# Substitutions in a Minibinder Against an HTH cro/C1-Type Domain-Containing Protein

The target was an HTH cro/C1-type domain-containing protein from Gammaproteobacteria, and the binder was a 75-residue minibinder.

Target sequence: MTICKLCHSYSISILKVKDSFTYKGQEIEFEVEYSVCNSCQREFIDSQQIQKNDATILNAKKLADGLLSSEEIKKIRTNLDLTQEMASKVFGGGVNAFSKYESGKVAQSAAMDRLLRLADEFSFVFQWLMAFSGCTVKSEAYGNLELVACSELQQFQASVK

Starting binder sequence: QPPVVIVQVPAPPDEDATLRELADLSDAFDDFDRDNYEVYFDISGSRTIYTANGRYLYVREGGKMRRLPLRNLRR

Computed backbone of the complex, before any changes:
């Protein structure tokens, strides 16, 4: 239960307001959250709201850059049955990378973004990354990597349709 | 929940002075303080309680919640 920092009232309203900024020549709109005490009428942003608002702003920038959102990265990782620690080993980026991507603290590079998309779309890409990284995952995609190694790797195309 | 610290600040003469004062006060808190306390700045006469996270000052300006880089306010 949120309490007013000054008067200790439990009567707090959570409000949202639209804000915007110009990013790479584009006006980006988003909503930020703040608190109002209904007793003393003071307005504030608590630490949890700061983190949420910062993540909202970063994900708006990611959208403008054509990057996966924090939620989309989390969905890809969990669909692949990876912990954040395993994902950092499989995809790189360092031990805390996926925690930072998914909490909205750091945007992934364009290269990491494309790698995540490829692994999500093509099981043999994920199998290759697992084998290369020495990680063990329960996956039928892992067996498919063995089937691709002889012929299809030589015919692999980067084109997207 | 980390303990809350409320810093009482006498009303500065204008908004630019307010922002500079808040930046100076925010710089008095190091990473240990930020890890262990939730710090707020109460400007006398203001409805808004201000806060910062070491890199940004969070203010309500012109009806919008703004995030201002502290490095742009430091001297």
């Amino acid at each position: 239960m949120t309490i007013c920092k000054l008067c200790h009232s439990y009567s707090i309203s959570i409000l949202k307001v639209k804000d915007s900024f110009t990013y790479k020549g584009q006006e980006i709109e988003f909503e930020v959250e703040y608190s109002v005490c209904n007793s003393c009428q003071r307005e504030f942003i608590d630490s949890q709201q700061i983190q949420k608002n910062d993540a909202t702003i970063l994900n708006a920038k990611k959208l403008a850059d054509g990057l996966l959102s924090s939620e989309e990265i989390k969905k890809i990782r969990t669909n692949l049955d990876l912990t954040q620690e395993m994902a950092s080993k499989v995809f790189g980026g360092g031990v805390n990378a996926f925690s930072k991507y998914e909490s909205g603290k750091v945007a992934q590079s364009a290269a990491m973004d494309r790698l995540l998309r490829l692994a999500d779309e093509f099981s043999f890409v994920f199998q290759w990354l697992m084998a290369f990284s020495g990680c063990t995952v329960k996956s039928e995609a892992y067996g498919n990597l063995e089937l691709v190694a002889c012929s299809e790797l030589q015919q692999f195309q980067a084109s997207v349709k | 929940q980390p303990p809350v610290v409320i810093v009482q600040v006498p009303a500065p003469p204008d908004e630019d002075a307010t922002l500079r004062e808040l930046a100076d006060l925010s710089d008095a808190f190091d990473d240990f303080d930020r890890d262990n306390y939730e710090v707020y700045f109460d400007i006398s006469g203001s409805r808004t309680i201000y806060t910062a996270n070491g890199r940004y000052l969070y203010v309500r300006e012109g009806g919008k919640m703004r995030r201002l880089p502290l490095r742009n306010l430091r001297r």

All structures were modelled rather than measured, and every statement about binding is a prediction that rests on a computed score for the modelled interface.

## N53Y and K64R

The starting design served as the first baseline. Its N53, on the third strand, lay only loosely against target residues I50 and D54, while K64, on the fifth strand, rested against target D19. The mutant replaced them with tyrosine and arginine.

This mutant was a better predicted binder, and both substitutions were carried into the new baseline. Y53 sat against target S47 and I50 and hydrogen-bonded to Q51. R64 formed a salt bridge with D19 and a hydrogen bond to the backbone of S20. A likely reason is that both new side chains were larger and offered the target more to hold, though the two effects were not separated.

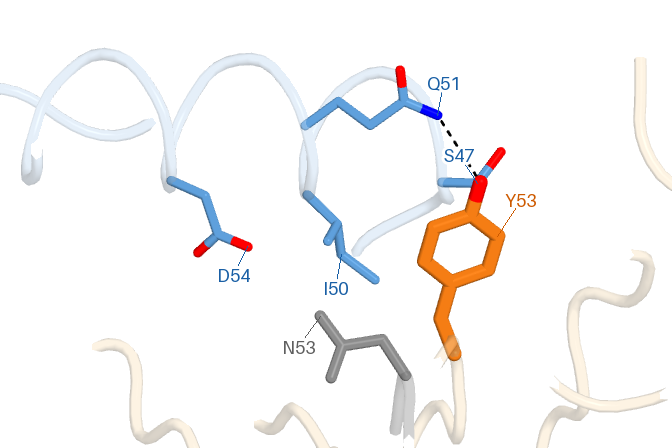
Close-up of N53Y, with the old side chain in gray, the new one in orange and target residues S47, I50, Q51 and D54 in blue. In every panel, a dashed line is a polar contact in that particular model; the discussion ignores those that don't recur across predictions.

## E38D and I49A

In the baseline, E38 on the second strand formed a salt bridge with target K5 and hydrogen-bonded to S47. The loop residue I49 covered target L6, R42, E43 and F44 and paired with E43 through its backbone. The substitutions shortened the acid and cut isoleucine back to alanine.

The predicted effect was negative, and the baseline stayed as it was. D38 kept a hydrogen bond to S47 but lost the salt bridge with K5. A49 kept its backbone pairing, yet its side chain now reached only L6. Both losses probably reflect shorter side chains.

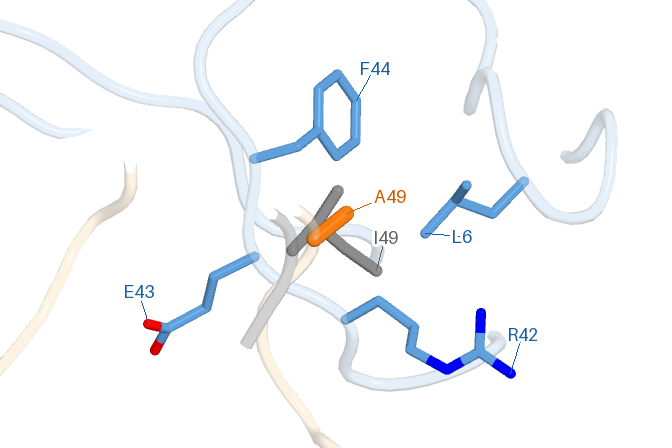
Close-up of I49A, with target residues L6, R42, E43 and F44.

## I6Y and Y40K

I6, on the first strand, lay against target L6. Y40, on the second, covered target K5 and F44 and hydrogen-bonded to K5. Here I6 became tyrosine and Y40 became lysine.

Predicted affinity fell sharply, and neither substitution was kept. The model did not place this mutant reliably, so no new contacts can be described. One plausible contributor is that Y40K set a positive charge close to the target's own lysine, K5.

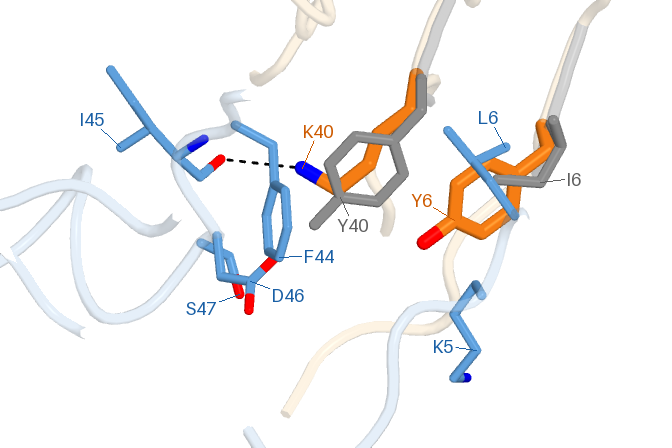
Close-up of Y40K and I6Y, with target residues K5, L6, F44, I45, D46 and S47.

## Y58K and V59I

Y58, on the fourth strand, rested on target I50 and hydrogen-bonded to D54. Its neighbor V59 made only slight contact with target I45. The mutant carried lysine at 58 and isoleucine at 59.

It was a poorer predicted binder, and the baseline was retained. K58 turned up against I45 instead, without its former contacts to I50 and D54, and I59 had no lasting contact with the target. The loss of the tyrosine's ring and hydroxyl may explain the drop, although V59I was changed at the same time.

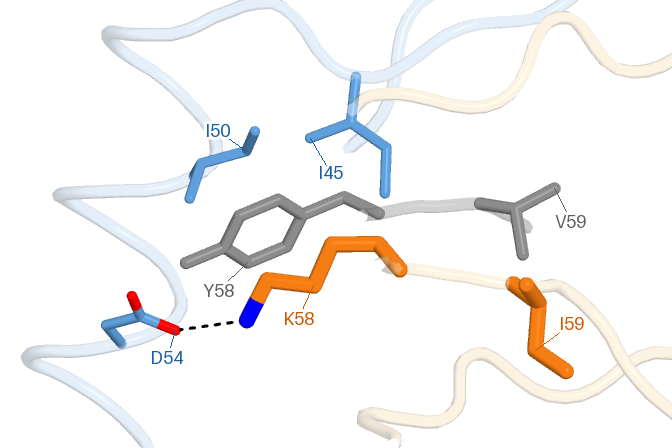
Close-up of Y58K and V59I, with target residues I45, I50 and D54.

## Y40E, V59I and R60F

Three positions changed together. Y40 contacted target K5 and F44, V59 lightly met I45, and R60 on the fourth strand lay on target Y34 and formed a salt bridge with E43. They became glutamate, isoleucine and phenylalanine.

The combination was predicted to diminish binding greatly, so the baseline did not change. F60 spread over V17, V32, Y34, E43 and I45, a broader set of neighbors than the arginine had. E40, however, kept only a faint contact with K5, and I59 had none that lasted. F60's wider contact evidently did not compensate, perhaps because phenylalanine cannot replace a charge paired with E43.

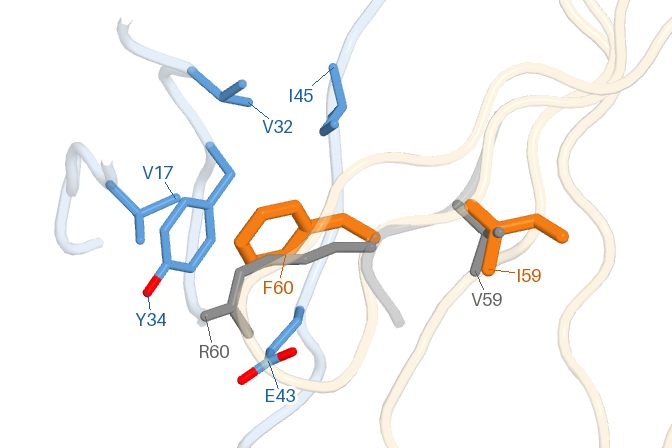
Close-up of R60F and V59I, with target residues V17, V32, Y34, E43 and I45.

## E38L, Y40L and R60K

E38 held target K5 and S47, Y40 held K5 and F44, and R60 held Y34 and E43. The mutant placed leucine at 38 and 40 and lysine at 60.

This change was expected to hurt binding badly, and it was set aside. No dependable placement came out of the modelling, so the new contacts are unknown. Leucine at 38 cannot form a salt bridge with K5, which may have mattered, but the three substitutions cannot be told apart here.

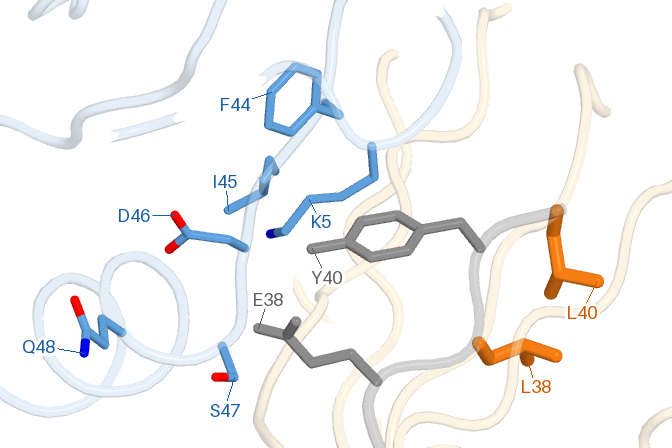
Close-up of E38L and Y40L laid onto the earlier design's pose, with target residues K5, F44, I45, D46, S47 and Q48.

## D42W and R47Q

D42, on the second strand, formed a salt bridge with target R42 and touched L6. The loop residue R47 lay along target Q41, formed a salt bridge with E43 and also paired with it through the backbone. Tryptophan replaced the aspartate, and glutamine replaced the arginine.

The result was a poorer predicted binder, and the baseline held. W42 still covered L6 and R42, but Q47 retained only weak contacts with C40, Q41, R42 and E43. The likely cost was charge, since each substitution swapped a charged partner for an uncharged one.

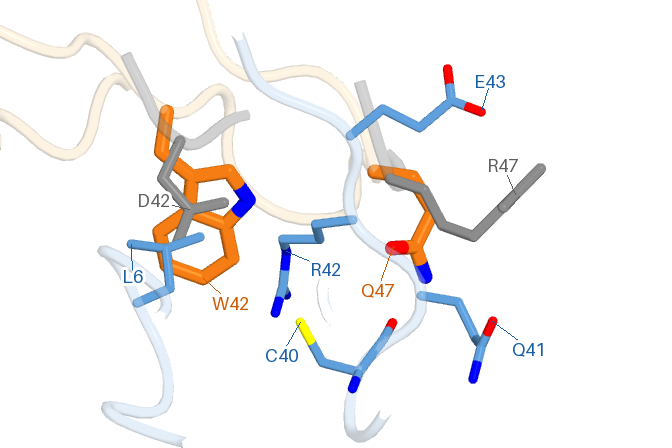
Close-up of R47Q and D42W, with target residues L6, C40, Q41, R42 and E43.

## Q1R and E38L

Q1, at the start of the chain, had no lasting contact with the target. E38 again supplied the salt bridge with K5 and the hydrogen bonds around S47. The mutant had arginine at 1 and leucine at 38.

Predicted affinity dropped steeply, and neither substitution was adopted. The interface could not be modelled with confidence. Because Q1 had contributed so little, the loss of the acid at 38 is the likelier cause, but this mutant alone does not prove it.

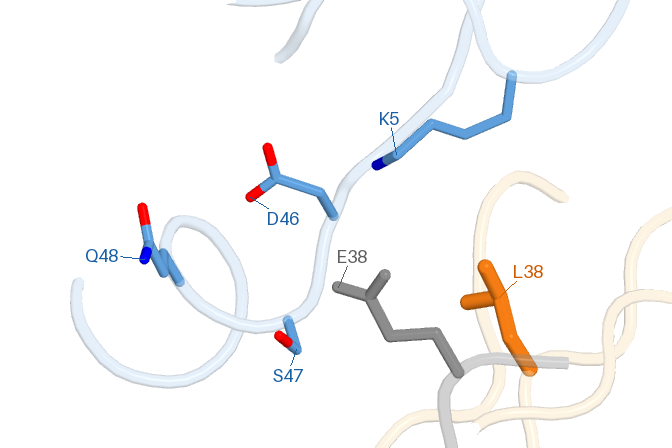
Close-up of E38L laid onto the earlier design's pose, with target residues K5, D46, S47 and Q48.

## T51K and Y58F

T51, on the third strand, lay against target I50, and its side chain hydrogen-bonded to the backbone of I45. Y58 contacted I50 and hydrogen-bonded to D54. Lysine was placed at 51 and phenylalanine at 58.

The predicted effect was strongly negative, leaving the baseline in place. No trustworthy arrangement was obtained for the mutant. Phenylalanine keeps the ring but lacks the hydroxyl needed for the D54 hydrogen bond, a possible part of the loss that cannot be separated from T51K.

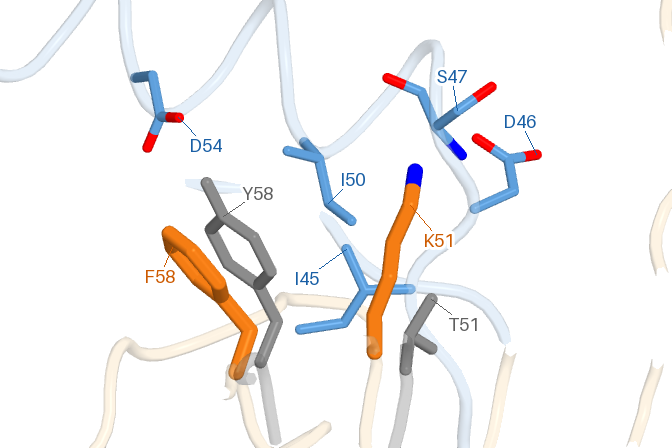
Close-up of Y58F and T51K laid onto the earlier design's pose, with target residues I45, D46, S47, I50 and D54.

## V4T and M65V

V4, on the first strand, rested on target K5. M65, on the fifth, met target V32, I45 and N53. The substitutions introduced threonine at 4 and valine at 65.

Binding was predicted to improve, and both residues joined the baseline. T4 kept its contact with K5 and added a hydrogen bond to it. V65 lay against V32, Y34 and I45. A small polar group beside the lysine and a compact nonpolar one beside V32 and I45 appear to suit their surroundings, though their shares of the gain are unknown.

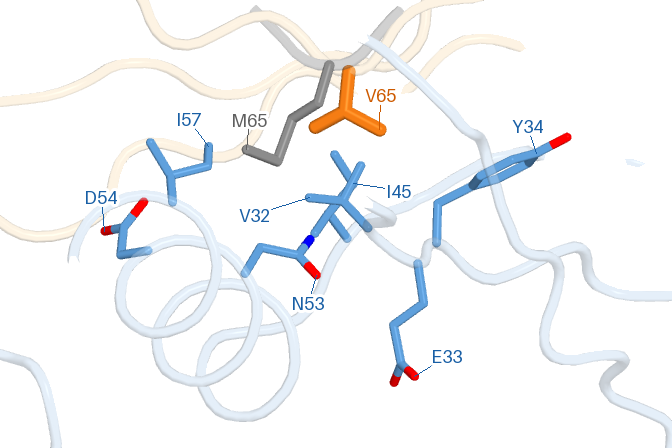
Close-up of M65V, with target residues V32, E33, Y34, I45, N53, D54 and I57.

## I6L, D42Y and Y58R

In the updated baseline, I6 touched target K5 and L6, D42 formed its salt bridge with R42, and Y58 contacted I50 and D54. These became leucine, tyrosine and arginine.

The mutant was a far poorer predicted binder, so the baseline was unchanged. Its binding arrangement was not resolved reliably. D42Y removed the negative charge facing R42, one plausible source of the loss among three simultaneous changes.

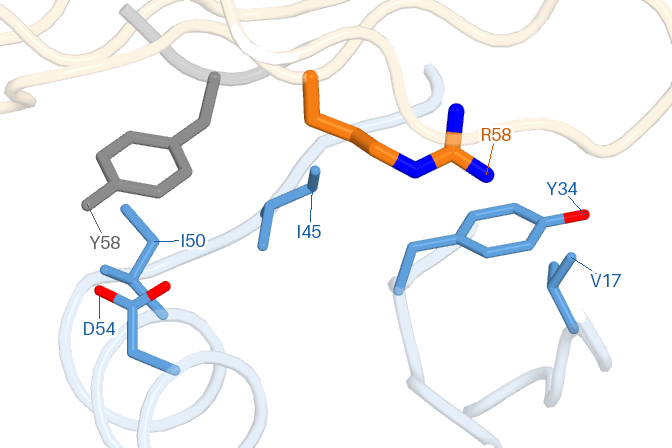
Close-up of Y58R laid onto the earlier design's pose, with target residues V17, Y34, I45, I50 and D54.

## Y40V and R67N

Y40 covered target K5, L6 and F44, and R67 on the fifth strand formed a salt bridge with D54. Valine was substituted at 40 and asparagine at 67.

This pair was predicted to diminish binding, and the baseline was kept. V40 retained only a marginal contact with L6, and N67 only a slight one with D54. The side chains were smaller at both sites, and the charge at 67 was gone, which fits the poorer prediction.

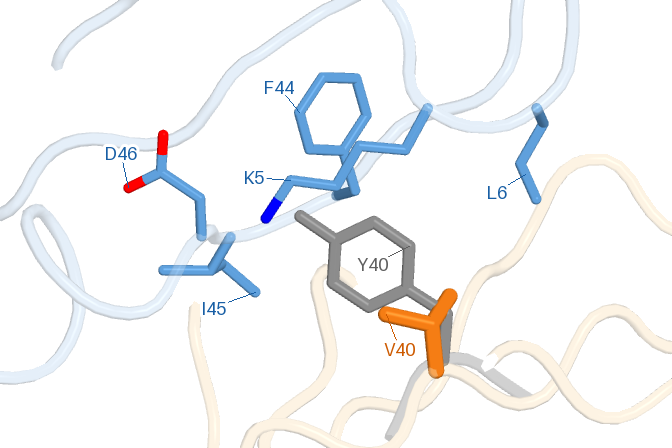
Close-up of Y40V, with target residues K5, L6, F44, I45 and D46.

## Y53F, R60D and R64Y

Y53 contacted target S47 and I50 and hydrogen-bonded to Q51. R60 contacted Y34 and paired with E43, while R64 formed a salt bridge with D19. Phenylalanine, aspartate and tyrosine took their places.

Predicted affinity fell by a large margin, and nothing was carried forward. The model gave no reliable contacts for the mutant. R60D is a reasonable suspect because it turned an attraction to E43 into a meeting of like charges, but the other two changes may also have contributed.

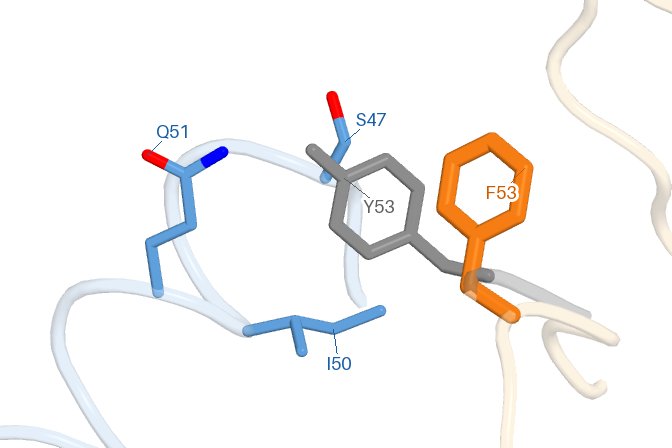
Close-up of Y53F, with target residues S47, I50 and Q51.

## D35P, Y53R and V65I

D35, in the second helix, had no lasting contact with the target. Y53 held S47, I50 and Q51, and V65 lay against V32, Y34 and I45. The mutant carried proline, arginine and isoleucine at these sites.

It was a poorer predicted binder, and the baseline remained. R53 still reached S47, I50 and Q51, but without the tyrosine's hydrogen bond to Q51. I65 kept the earlier contacts and added E33. The contacts therefore explain the result only in part, and D35P could have acted through the binder's own fold.

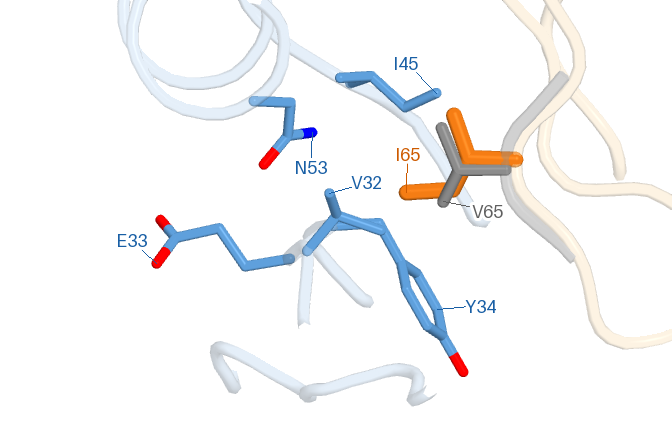
Close-up of V65I, with target residues V32, E33, Y34, I45 and N53.

## T4I, Y40W and Y58M

T4 touched and hydrogen-bonded to target K5, Y40 covered K5, L6 and F44, and Y58 held I50 and D54. They were replaced by isoleucine, tryptophan and methionine.

The combination was expected to hurt binding severely, and the baseline stood. W40 kept all the tyrosine's neighbors and gained D46. I4 lost the hydrogen bond to K5, and M58 kept I50 but lost D54. The nonpolar replacements at 4 and 58 probably cost more than the larger ring at 40 returned.

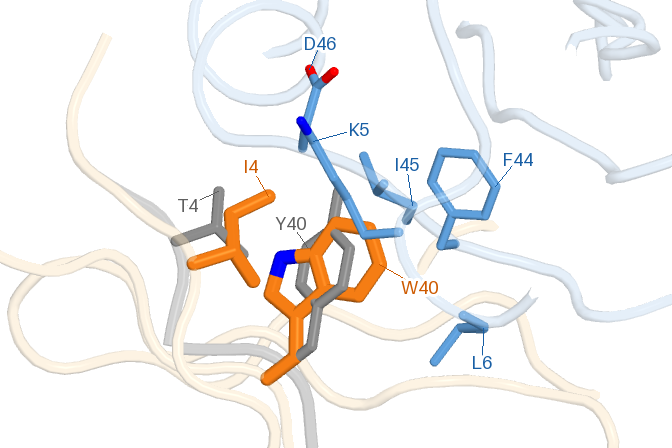
Close-up of Y40W and T4I, with target residues K5, L6, F44, I45 and D46.

## T51F and R64H

T51 rested on target I50 and hydrogen-bonded to the backbone of I45, and R64 formed a salt bridge with D19. Phenylalanine went in at 51 and histidine at 64.

Binding was predicted to weaken greatly, and the baseline was not altered. The mutant's contacts could not be modelled dependably. Phenylalanine has no side-chain group to hydrogen-bond with the I45 backbone, a possible factor alongside the change at 64.

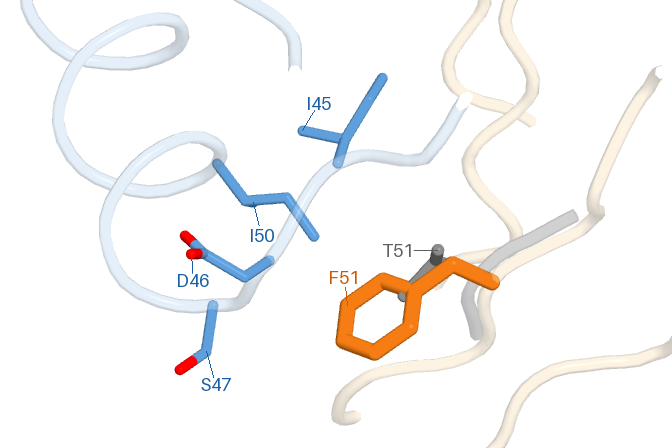
Close-up of T51F, with target residues I45, D46, S47 and I50.

## Q1R and V65I

Q1 made only glancing contact with target K5 and Q48, and V65 sat against V32, Y34 and I45. Arginine and isoleucine were substituted.

Predicted affinity was essentially unchanged, and the baseline was left alone. R1 stayed near Q48 without a firm contact, and I65 met the same three residues as valine had. Valine and isoleucine are similar nonpolar side chains, which is consistent with the flat result.

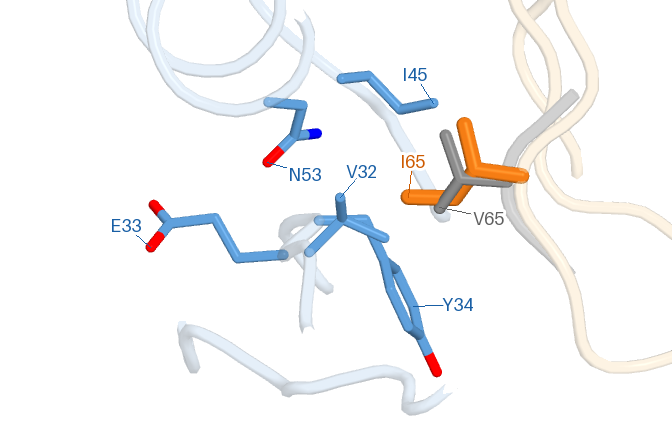
Close-up of V65I, with target residues V32, E33, Y34, I45 and N53.

## D42P and R47K

D42 touched target L6 and formed a salt bridge with R42. R47 lay on Q41 and paired with E43 through its backbone. Proline replaced the aspartate, and lysine replaced the arginine.

This was a far poorer predicted binder, and the baseline was kept. No reliable interface emerged. R47K preserved the positive charge, whereas D42P removed the negative charge facing R42, so the change at 42 may have weighed more.

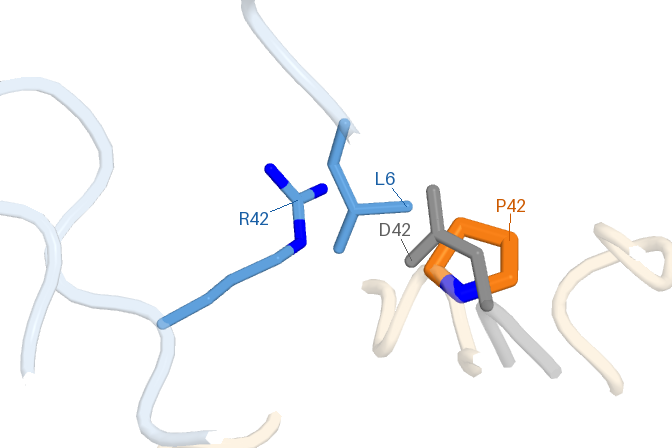
Close-up of D42P, with target residues L6 and R42.

## I6V, V39I and T51H

I6 contacted target K5 and L6, V39 on the second strand had no lasting target contact, and T51 held I50 and the backbone of I45. The mutant carried valine, isoleucine and histidine.

The predicted effect was positive, and all three substitutions were adopted. H51 preserved the hydrogen bond to the I45 backbone and reached D46, S47 and I50. V6 touched K5 and L6 more lightly than isoleucine had, and I39 still lacked a target contact. The larger polar ring at 51 offers the clearest explanation, but the mutant did not isolate it.

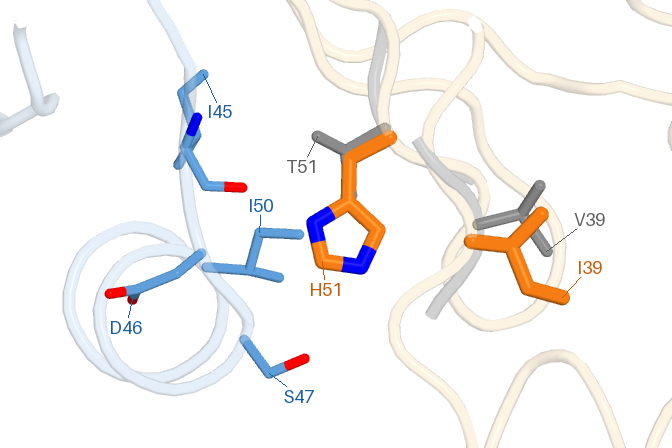
Close-up of T51H and V39I, with target residues I45, D46, S47 and I50.

## Final Design

This last mutant was the overall best, and a far better predicted binder than the starting design. It combined N53Y, K64R, V4T, M65V, I6V, V39I and T51H, and its interface was modelled with confidence.

Final binder sequence: QPPTVVVQVPAPPDEDATLRELADLSDAFDDFDRDNYEIYFDISGSRTIYHAYGRYLYVREGGRVRRLPLRNLRR

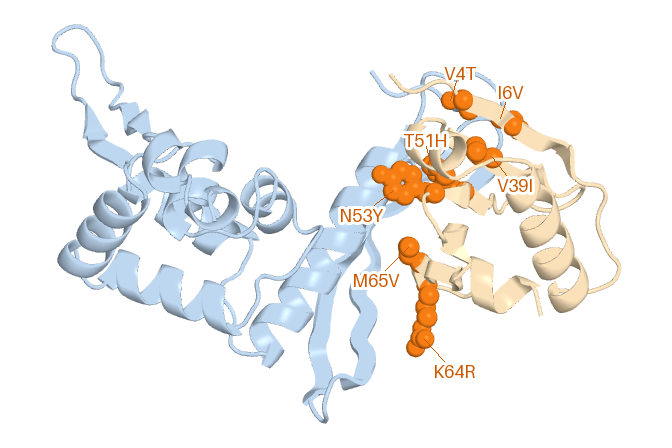
The whole final complex, with the target in pale blue, the binder in pale orange and the side chains that differ from the start shown as orange spheres.

## What This Target Wants From a Binder

The predictions favor matched charges. In the final model, binder E38 faced target K5, D42 faced R42, R64 faced D19 and R67 faced D54, while R60 lay on Y34 and E43. No replacement tried at 38, 42, 60 or 67 accompanied a gain. Arginine at 64 came in with a better mutant, and tyrosine and histidine there appeared only in much poorer ones. Leucine at 38 is best avoided: it was present in two large losses, and its companion Q1R was later harmless alongside V65I.

Tyrosine is favored at 40, 53 and 58. At 40, lysine, glutamate, leucine, valine and tryptophan all appeared in poorer mutants, so neither a charge nor a larger ring was a proven substitute. At 58, lysine, phenylalanine, arginine and methionine fared no better, in keeping with a role for both the ring, near I50, and the hydroxyl, near D54.

Position 51 favored a side chain that could hydrogen-bond to the I45 backbone. Histidine came with a gain, while lysine and phenylalanine came with large losses. Position 65 suited a compact nonpolar residue, with valine and isoleucine nearly interchangeable. Threonine at 4 and valine at 6 belonged to improved mutants, and I49 and R47 are best left in place on present evidence.

Most substitutions were tested in company, so these preferences describe combinations more surely than single residues. Broad contact alone was also a poor guide: phenylalanine at 60 touched more of the target, yet its mutant was predicted to bind far less well.